User: My target is a retrotransposon gag domain-containing protein from Solanum, possibly just one domain of it. How does my starting minibinder sit on it?

Target: MNTNVNSRASRLRDFTRMNPPVFLGSKVGEDPQEFVEEVYKIVDAMGVTSVEKAELAAYQLKGVAQAWYTQWKRNRPVEAGPINWEVFKKAFLDRFFPREKREAKMKEFINP

Starting binder: SDDYDFENMSEEEAMAYLRSMSKEEKLQFFKEMDALMFGGSPEKYSYLTEEDAEYYMDFFKKNPNVGLQFLKKVMAAR

This is the structural model for those sequences.
Amino acid sequence: MNTNVNSRASRLRDFTRMNPPVFLGSKVGEDPQEFVEEVYKIVDAMGVTSVEKAELAAYQLKGVAQAWYTQWKRNRPVEAGPINWEVFKKAFLDRFFPREKREAKMKEFINP
Amino acid sequence: SDDYDFENMSEEEAMAYLRSMSKEEKLQFFKEMDALMFGGSPEKYSYLTEEDAEYYMDFFKKNPNVGLQFLKKVMAAR
């Protein structure tokens, strides 16, 4: 007997229907902070767990960003624990919006 | 204290104010700063650590004009 249970495939379908952004990591004009904000807006509305939020965001990484995520995930220490939203967000922004770029943004924000 | 005149504050006064903040106040300040730059509420930036706050304080020490302007913007938004 088949019951309706929330599954990985069902969550992916629901997420995809909300037209989440894609992040390539190589495209000119991509804004990593904007990607995180737009994805979070969707996954927060879905009411999924923090780990599920990170999984859905990672699904939207393609190209260079996907390759980075795969390598980063494999290189995590065994004891590091689950990848929740805060862990994903920190790692992603450290890679695609590092401290030097944040410094430049801060200076530009003050003197546009 | 609410007695500060942030609009007329010097760079030296701003850095003294910023350095006087507790570690919890610094974290909150930098969450508010990120919210101004990138949008949303400060809670979206709960991943910021004490190490990140110390990095930003060091950056402000080297760039006190930036520190002053962000102090003004954050306090004005409160």

Reply: The binder's second, third and fourth helices gather around a hydrophobic patch formed by target Met106, Phe109 and Ile110. A binder loop carrying Tyr47 reaches target Glu86, Lys89 and Lys90. All structures and binding outcomes here are computed, not measured.

User: The first round is M37V. Binder Met37, in the second helix, rests against target Met106 and Phe109. Does the variant bind more tightly than the start?

Reply: Yes, it is predicted to bind more tightly and becomes the running best. Valine keeps both contacts and adds target Lys105, suggesting that a compact hydrophobic side chain fits well here.

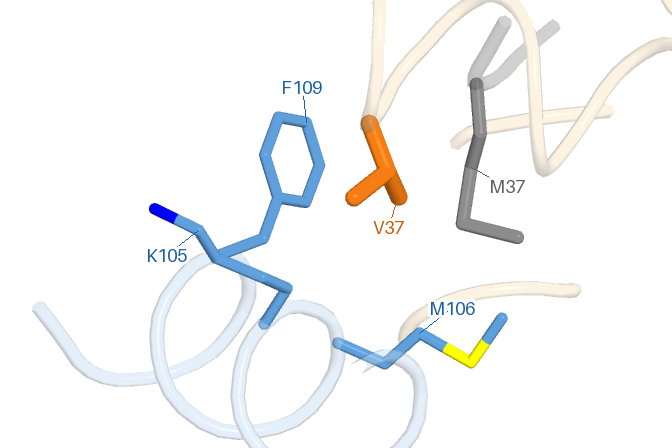
M37V beside target Lys105, Met106 and Phe109, with the old side chain gray, the new one orange and target residues blue. Only one of the repeated predictions is pictured each time, with dashes for its possible hydrogen bonds; only those that persist from model to model count as bonds in the text.

User: Binder Tyr55, in the third helix, touches and hydrogen-bonds to target Arg99 and Glu103. Does Y55N bind less or more avidly than the running best?

Reply: About equally in the predictions, so it is not kept. Asparagine bonds to target Arg99 but loses Glu103. Binder Asp58 gains a salt bridge to that arginine while binder Lys62 brings a like charge near it, so gains and losses may cancel.

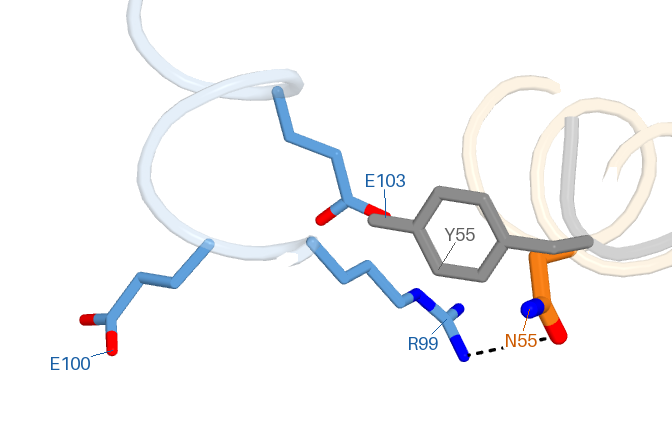
Y55N with target Arg99, Glu100 and Glu103.

User: Next is F38Y+Y55E+Y56N. Binder Phe38 touches target Phe97, Arg102 and Lys105, binder Tyr55 holds target Arg99 and Glu103, and binder Tyr56 meets target Met106. How does the affinity compare?

Reply: It is predicted to outperform the running best, and all three substitutions carry forward. Binder Tyr38 touches target Gln33, Phe97 and Lys105. Binder Glu55 forms salt bridges with target Lys90 and Arg99, and binder Asn56 bonds to that arginine, though binder Asp52 loses the lysine. An acid plausibly suits this basic surface, but no single substitution can be credited.

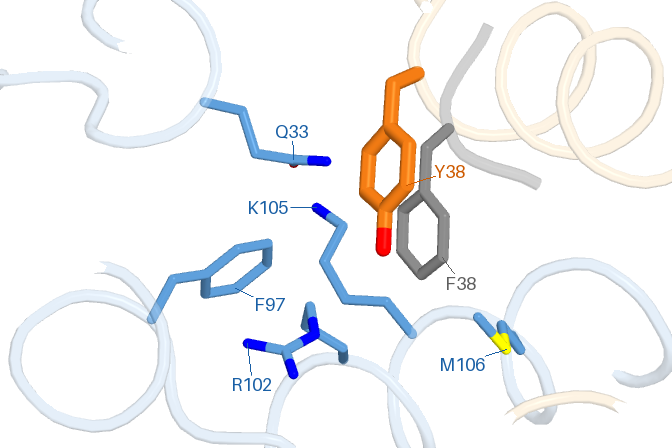
F38Y with target Gln33, Phe97, Arg102 and Lys105.

User: In D34E+L36I+K44P, binder Asp34 starts out grazing target Met106, binder Leu36 touches target Phe109, and binder Lys44 pairs with target Glu34 and touches Glu37. Is binding tighter?

Reply: No, predicted binding is far weaker. Binder Glu34 only brushes target Gln33, the isoleucine keeps target Phe109, and the proline meets target Tyr40. The salt bridge disappears, and binder Tyr47 loses target Val36, Glu37 and Tyr40. Proline may reshape the loop, though its effect is not isolated.

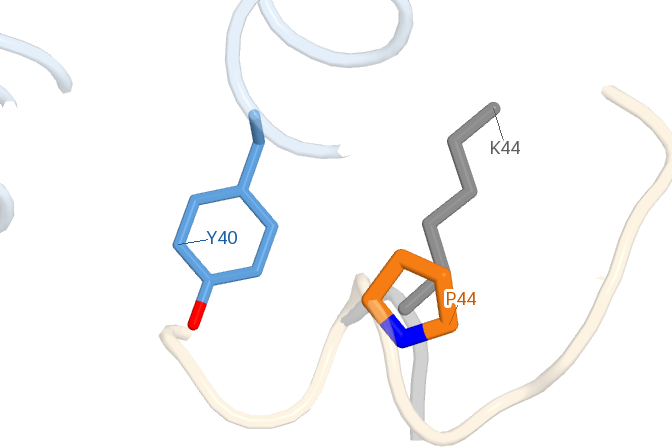
K44P near target Tyr40, with the old binder laid onto the new pose.

User: Does L36I alone, changing the leucine against target Phe109, bind less or more avidly?

Reply: Less avidly, by prediction. Isoleucine still meets target Phe109, while binder Glu51 slips off target Lys90. The contacts offer no clear explanation, though branching near the backbone may suit this helix position less well.

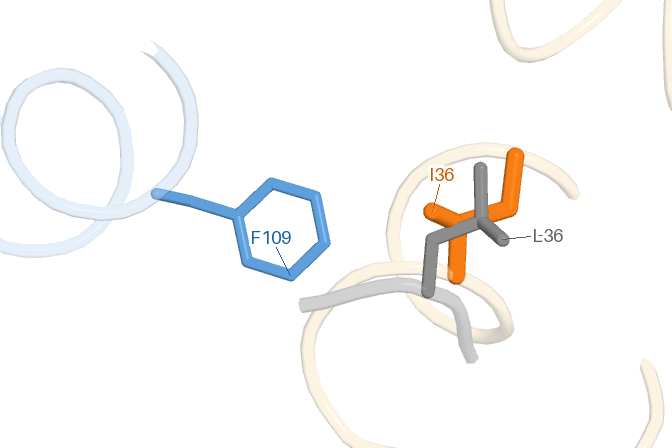
L36I beside target Phe109.

User: Binder Phe70, in the fourth helix, lies against target Met106, Phe109 and Ile110. How does F70E compare in affinity?

Reply: It is predicted to fall far short of the running best, and the binder cannot be placed reliably. Burying a charge against hydrophobic residues probably strips away its water without supplying a partner.

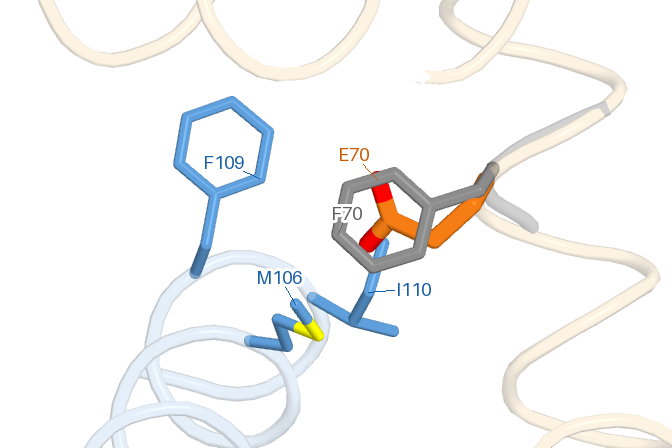
F70E laid onto the earlier design's pose, with target Met106, Phe109 and Ile110.

User: Does F70M, replacing the same ring on that patch, bind more tightly?

Reply: Yes, computed binding is tighter, making this the running best. Methionine keeps the same partners, while binder Val37 regains target Lys105 and Met106, contacts that had lapsed, and binder Tyr38 reaches target Arg102. A flexible hydrophobic chain may let its neighbours settle closer.

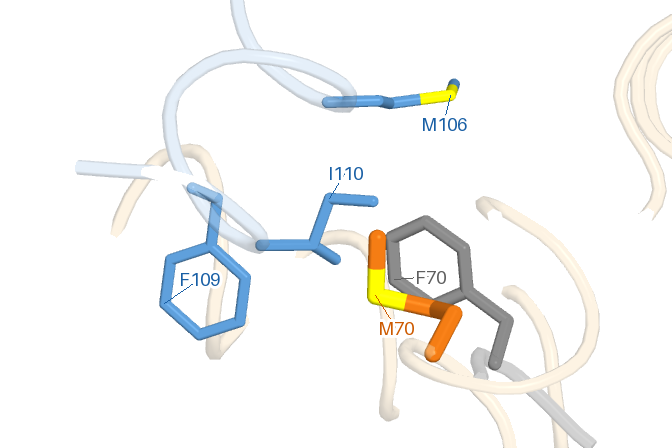
F70M with target Met106, Phe109 and Ile110.

User: Binder Tyr47 now touches target Gln33, Val36, Glu37, Tyr40 and Lys89, with backbone hydrogen bonds to Glu37 and Lys89. Does Y47S bind less or more avidly?

Reply: Less avidly, as modelled. Serine keeps the backbone bonds and target Tyr40, and adds its own bonds to target Glu37 and Lys89. These apparently cannot replace the ring's broad packing.

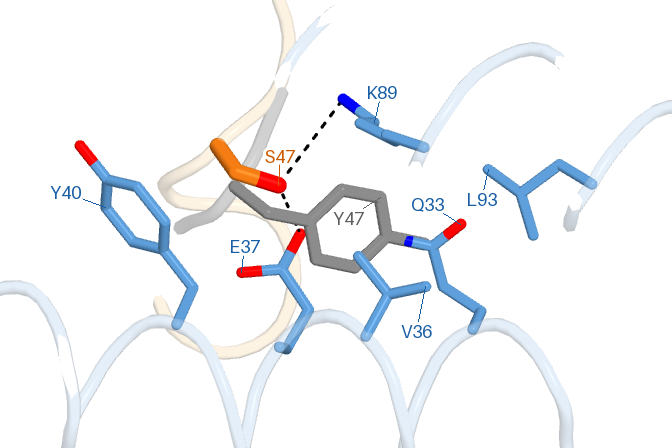
Y47S with target Gln33, Val36, Glu37, Tyr40 and Lys89.

User: L36D+Y38E+Y47F changes that tyrosine, the leucine on target Phe109, and binder Tyr38, which touches target Gln33, Phe97, Arg102 and Lys105 and bonds to the arginine's backbone. How does it compare?

Reply: Its predicted affinity falls short. Phenylalanine preserves the contacts of binder Tyr47, and aspartate still meets target Phe109. Glutamate forms a salt bridge with target Lys105 but loses Gln33 and Arg102. The acids beside hydrophobic surface seem the likelier cause, though neither is tested alone.

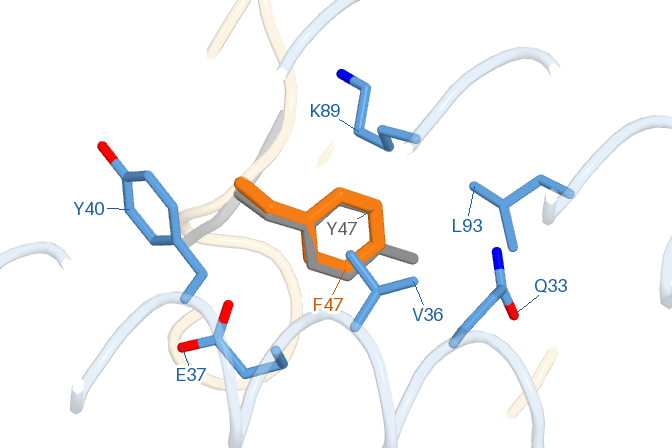
Y47F with target Gln33, Val36, Glu37, Tyr40 and Lys89.

User: In the loop, binder Ser46 hydrogen-bonds to target Glu37 through both backbone and side chain. Does S46T bind more tightly?

Reply: No, binding is predicted to be much weaker. Threonine makes no lasting contact, binder Tyr47 loses target Lys89, and binder Tyr38 loses target Gln33. In this sequence, the extra methyl may shift the loop.

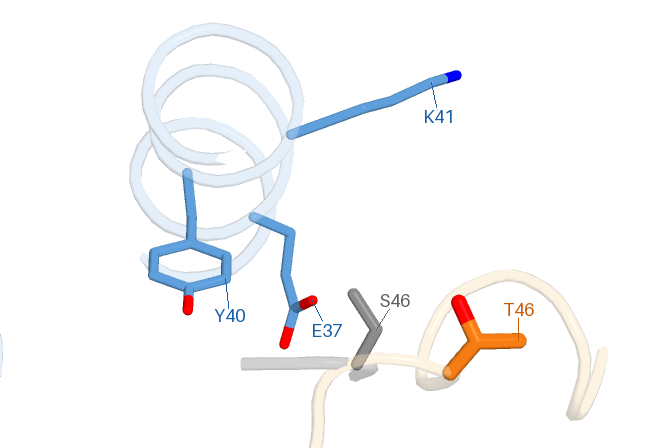
S46T with target Glu37, Tyr40 and Lys41.

User: Y38T+E43R+N63D replaces the ring against target Phe97 and Arg102, plus two binder loop residues: Glu43, which grazes target Glu37 and Lys41, and Asn63, which grazes target Lys107. Is binding less or more avid?

Reply: Far less avid, the predictions say. Aspartate pairs with target Lys107, but neither threonine nor arginine holds a contact. Binder Lys44 and Ser46 lose target Asp31 and Glu37, respectively. Removing the ring and loosening the loop could both contribute.

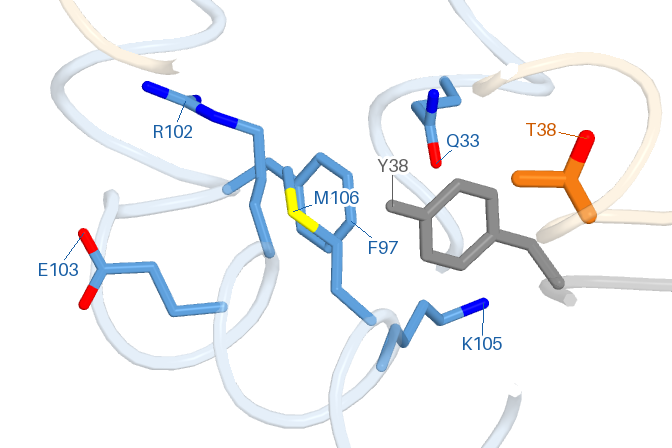
Y38T with target Gln33, Phe97, Arg102 and Lys105.

User: Y38M+N63T+M70K changes the same ring and asparagine, along with binder Met70 on target Met106, Phe109 and Ile110. How does its affinity compare?

Reply: It is expected to fall far short, and no dependable bound arrangement emerges. Lysine on the hydrophobic patch is a plausible cause, echoing F70E, but the other substitutions may matter too.

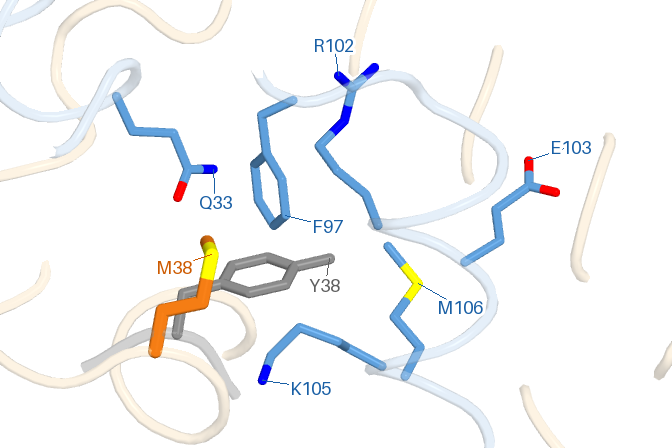
Y38M laid onto the earlier design's pose, with target Gln33, Phe97, Arg102 and Lys105.

User: Binder Val37 nestles against target Lys105, Met106 and Phe109. Does V37I bind more tightly?

Reply: No, modelled binding is far weaker. Isoleucine loses target Lys105, binder Tyr38 loses target Arg102, and binder Lys44 loses target Asp31. Since methionine also trails valine, larger side chains may crowd this spot.

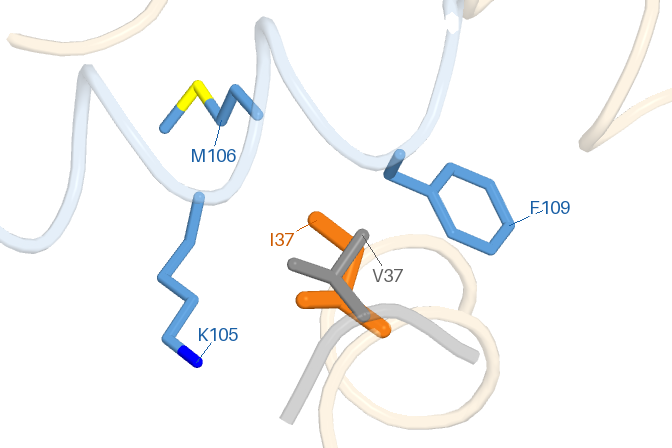
V37I with target Lys105, Met106 and Phe109.

User: Y38F removes the hydroxyl from binder Tyr38, which bonds to the backbone of target Arg102. Does it bind less or more avidly?

Reply: Less avidly, by prediction. The ring keeps its packing partners but the hydrogen bond goes, and a new salt bridge from binder Asp34 to target Arg102 apparently does not compensate. This suggests the hydroxyl itself helps.

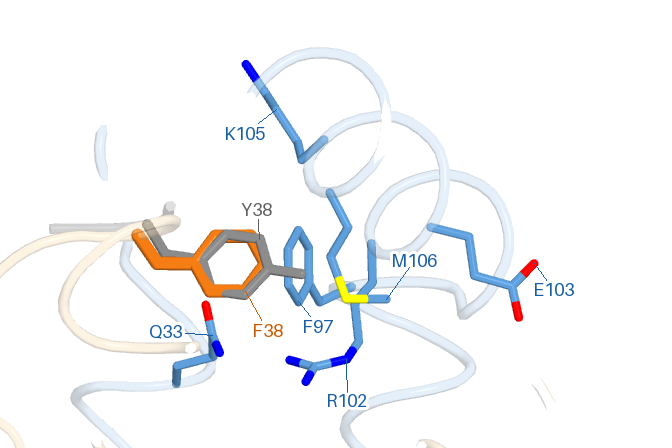
Y38F with target Gln33, Phe97, Arg102 and Lys105.

User: Next is S46T+E51I+K61E. Binder Ser46 bonds to target Glu37, while in the third helix Glu51 skims target Lys90 and Lys61 has no stable partner. How does the affinity compare?

Reply: It is predicted to outperform the running best and replaces it. Threonine now keeps the bonds to target Glu37 and also presses against it, isoleucine meets target Glu86, and binder Glu61 stays off the interface. S46T alone fares poorly, so one or both companions probably help the loop accommodate it.

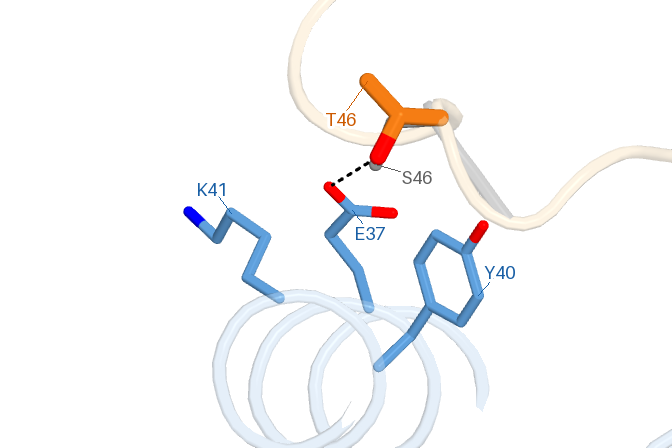
S46T with target Glu37, Tyr40 and Lys41.

User: Binder Glu43 only brushes target Glu37. Does E43K bind more tightly?

Reply: No, predicted binding is far weaker. Lysine finds no steady partner. Binder Glu55 and Asp58 gain salt bridges, but binder Val37 loses target Met106, and binder Tyr38 loses packing against target Gln33 and Arg102. The charge reversal may shift the whole binder, since local contacts do not explain the drop.

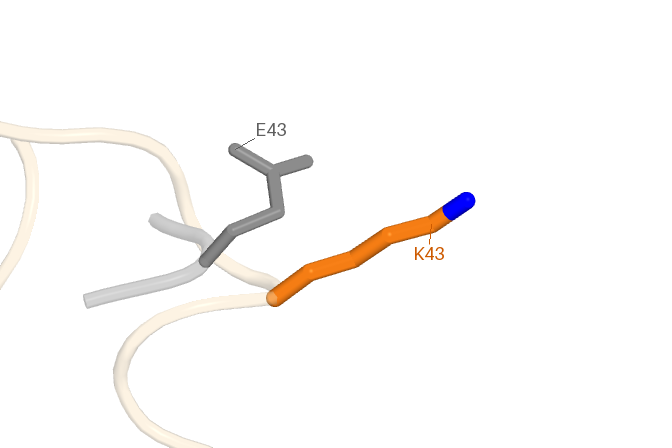
E43K, with no target residue close enough to be drawn.

User: Which design is best overall, and what does this target want from a binder?

Reply: The best carries M37V+F38Y+S46T+E51I+Y55E+Y56N+K61E+F70M. It is predicted to bind far better than the start, with a confidently modelled interface.

Its sequence is: SDDYDFENMSEEEAMAYLRSMSKEEKLQFFKEMDALVYGGSPEKYTYLTEIDAEENMDFFEKNPNVGLQMLKKVMAAR

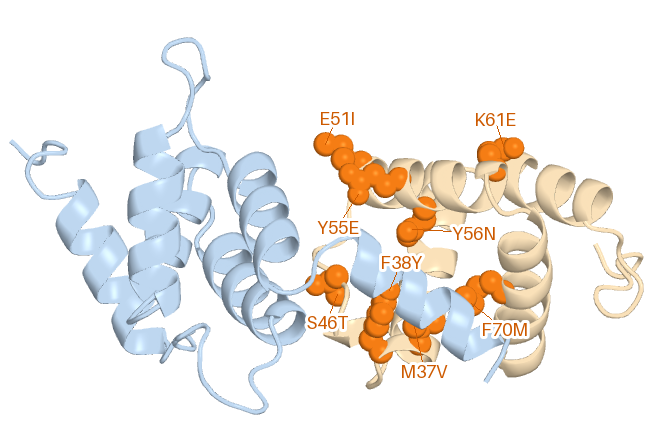
The final complex, with the target pale blue, the binder pale orange and side chains that differ from the start as orange spheres.

The predictions favor hydrophobic cover for target Met106, Phe109 and Ile110. On the binder, that means leucine at 36, compact valine at 37 and flexible methionine at 70, supported by Met33 and Phe59. They also favor two binder rings: Tyr38, which lies on target Phe97 and bonds to the backbone of target Arg102, and Tyr47, which spreads across target Val36, Glu37 and Tyr40.

Around these, the favored design matches polar partners: binder Lys44 with target Asp31, binder Asp52 and Glu55 with target Lys89 and Lys90, and binder Asn56 with target Arg99. A small hydroxyl side chain at binder position 46 holds target Glu37, with threonine favored only alongside E51I+K61E.

In the binder, the predictions argue against charge at 70, isoleucine at 36 or 37, loss of the ring at 38 or 47, and a positive residue at 43. They also suggest that an extra salt bridge or hydrogen bond seldom repays lost packing on this target.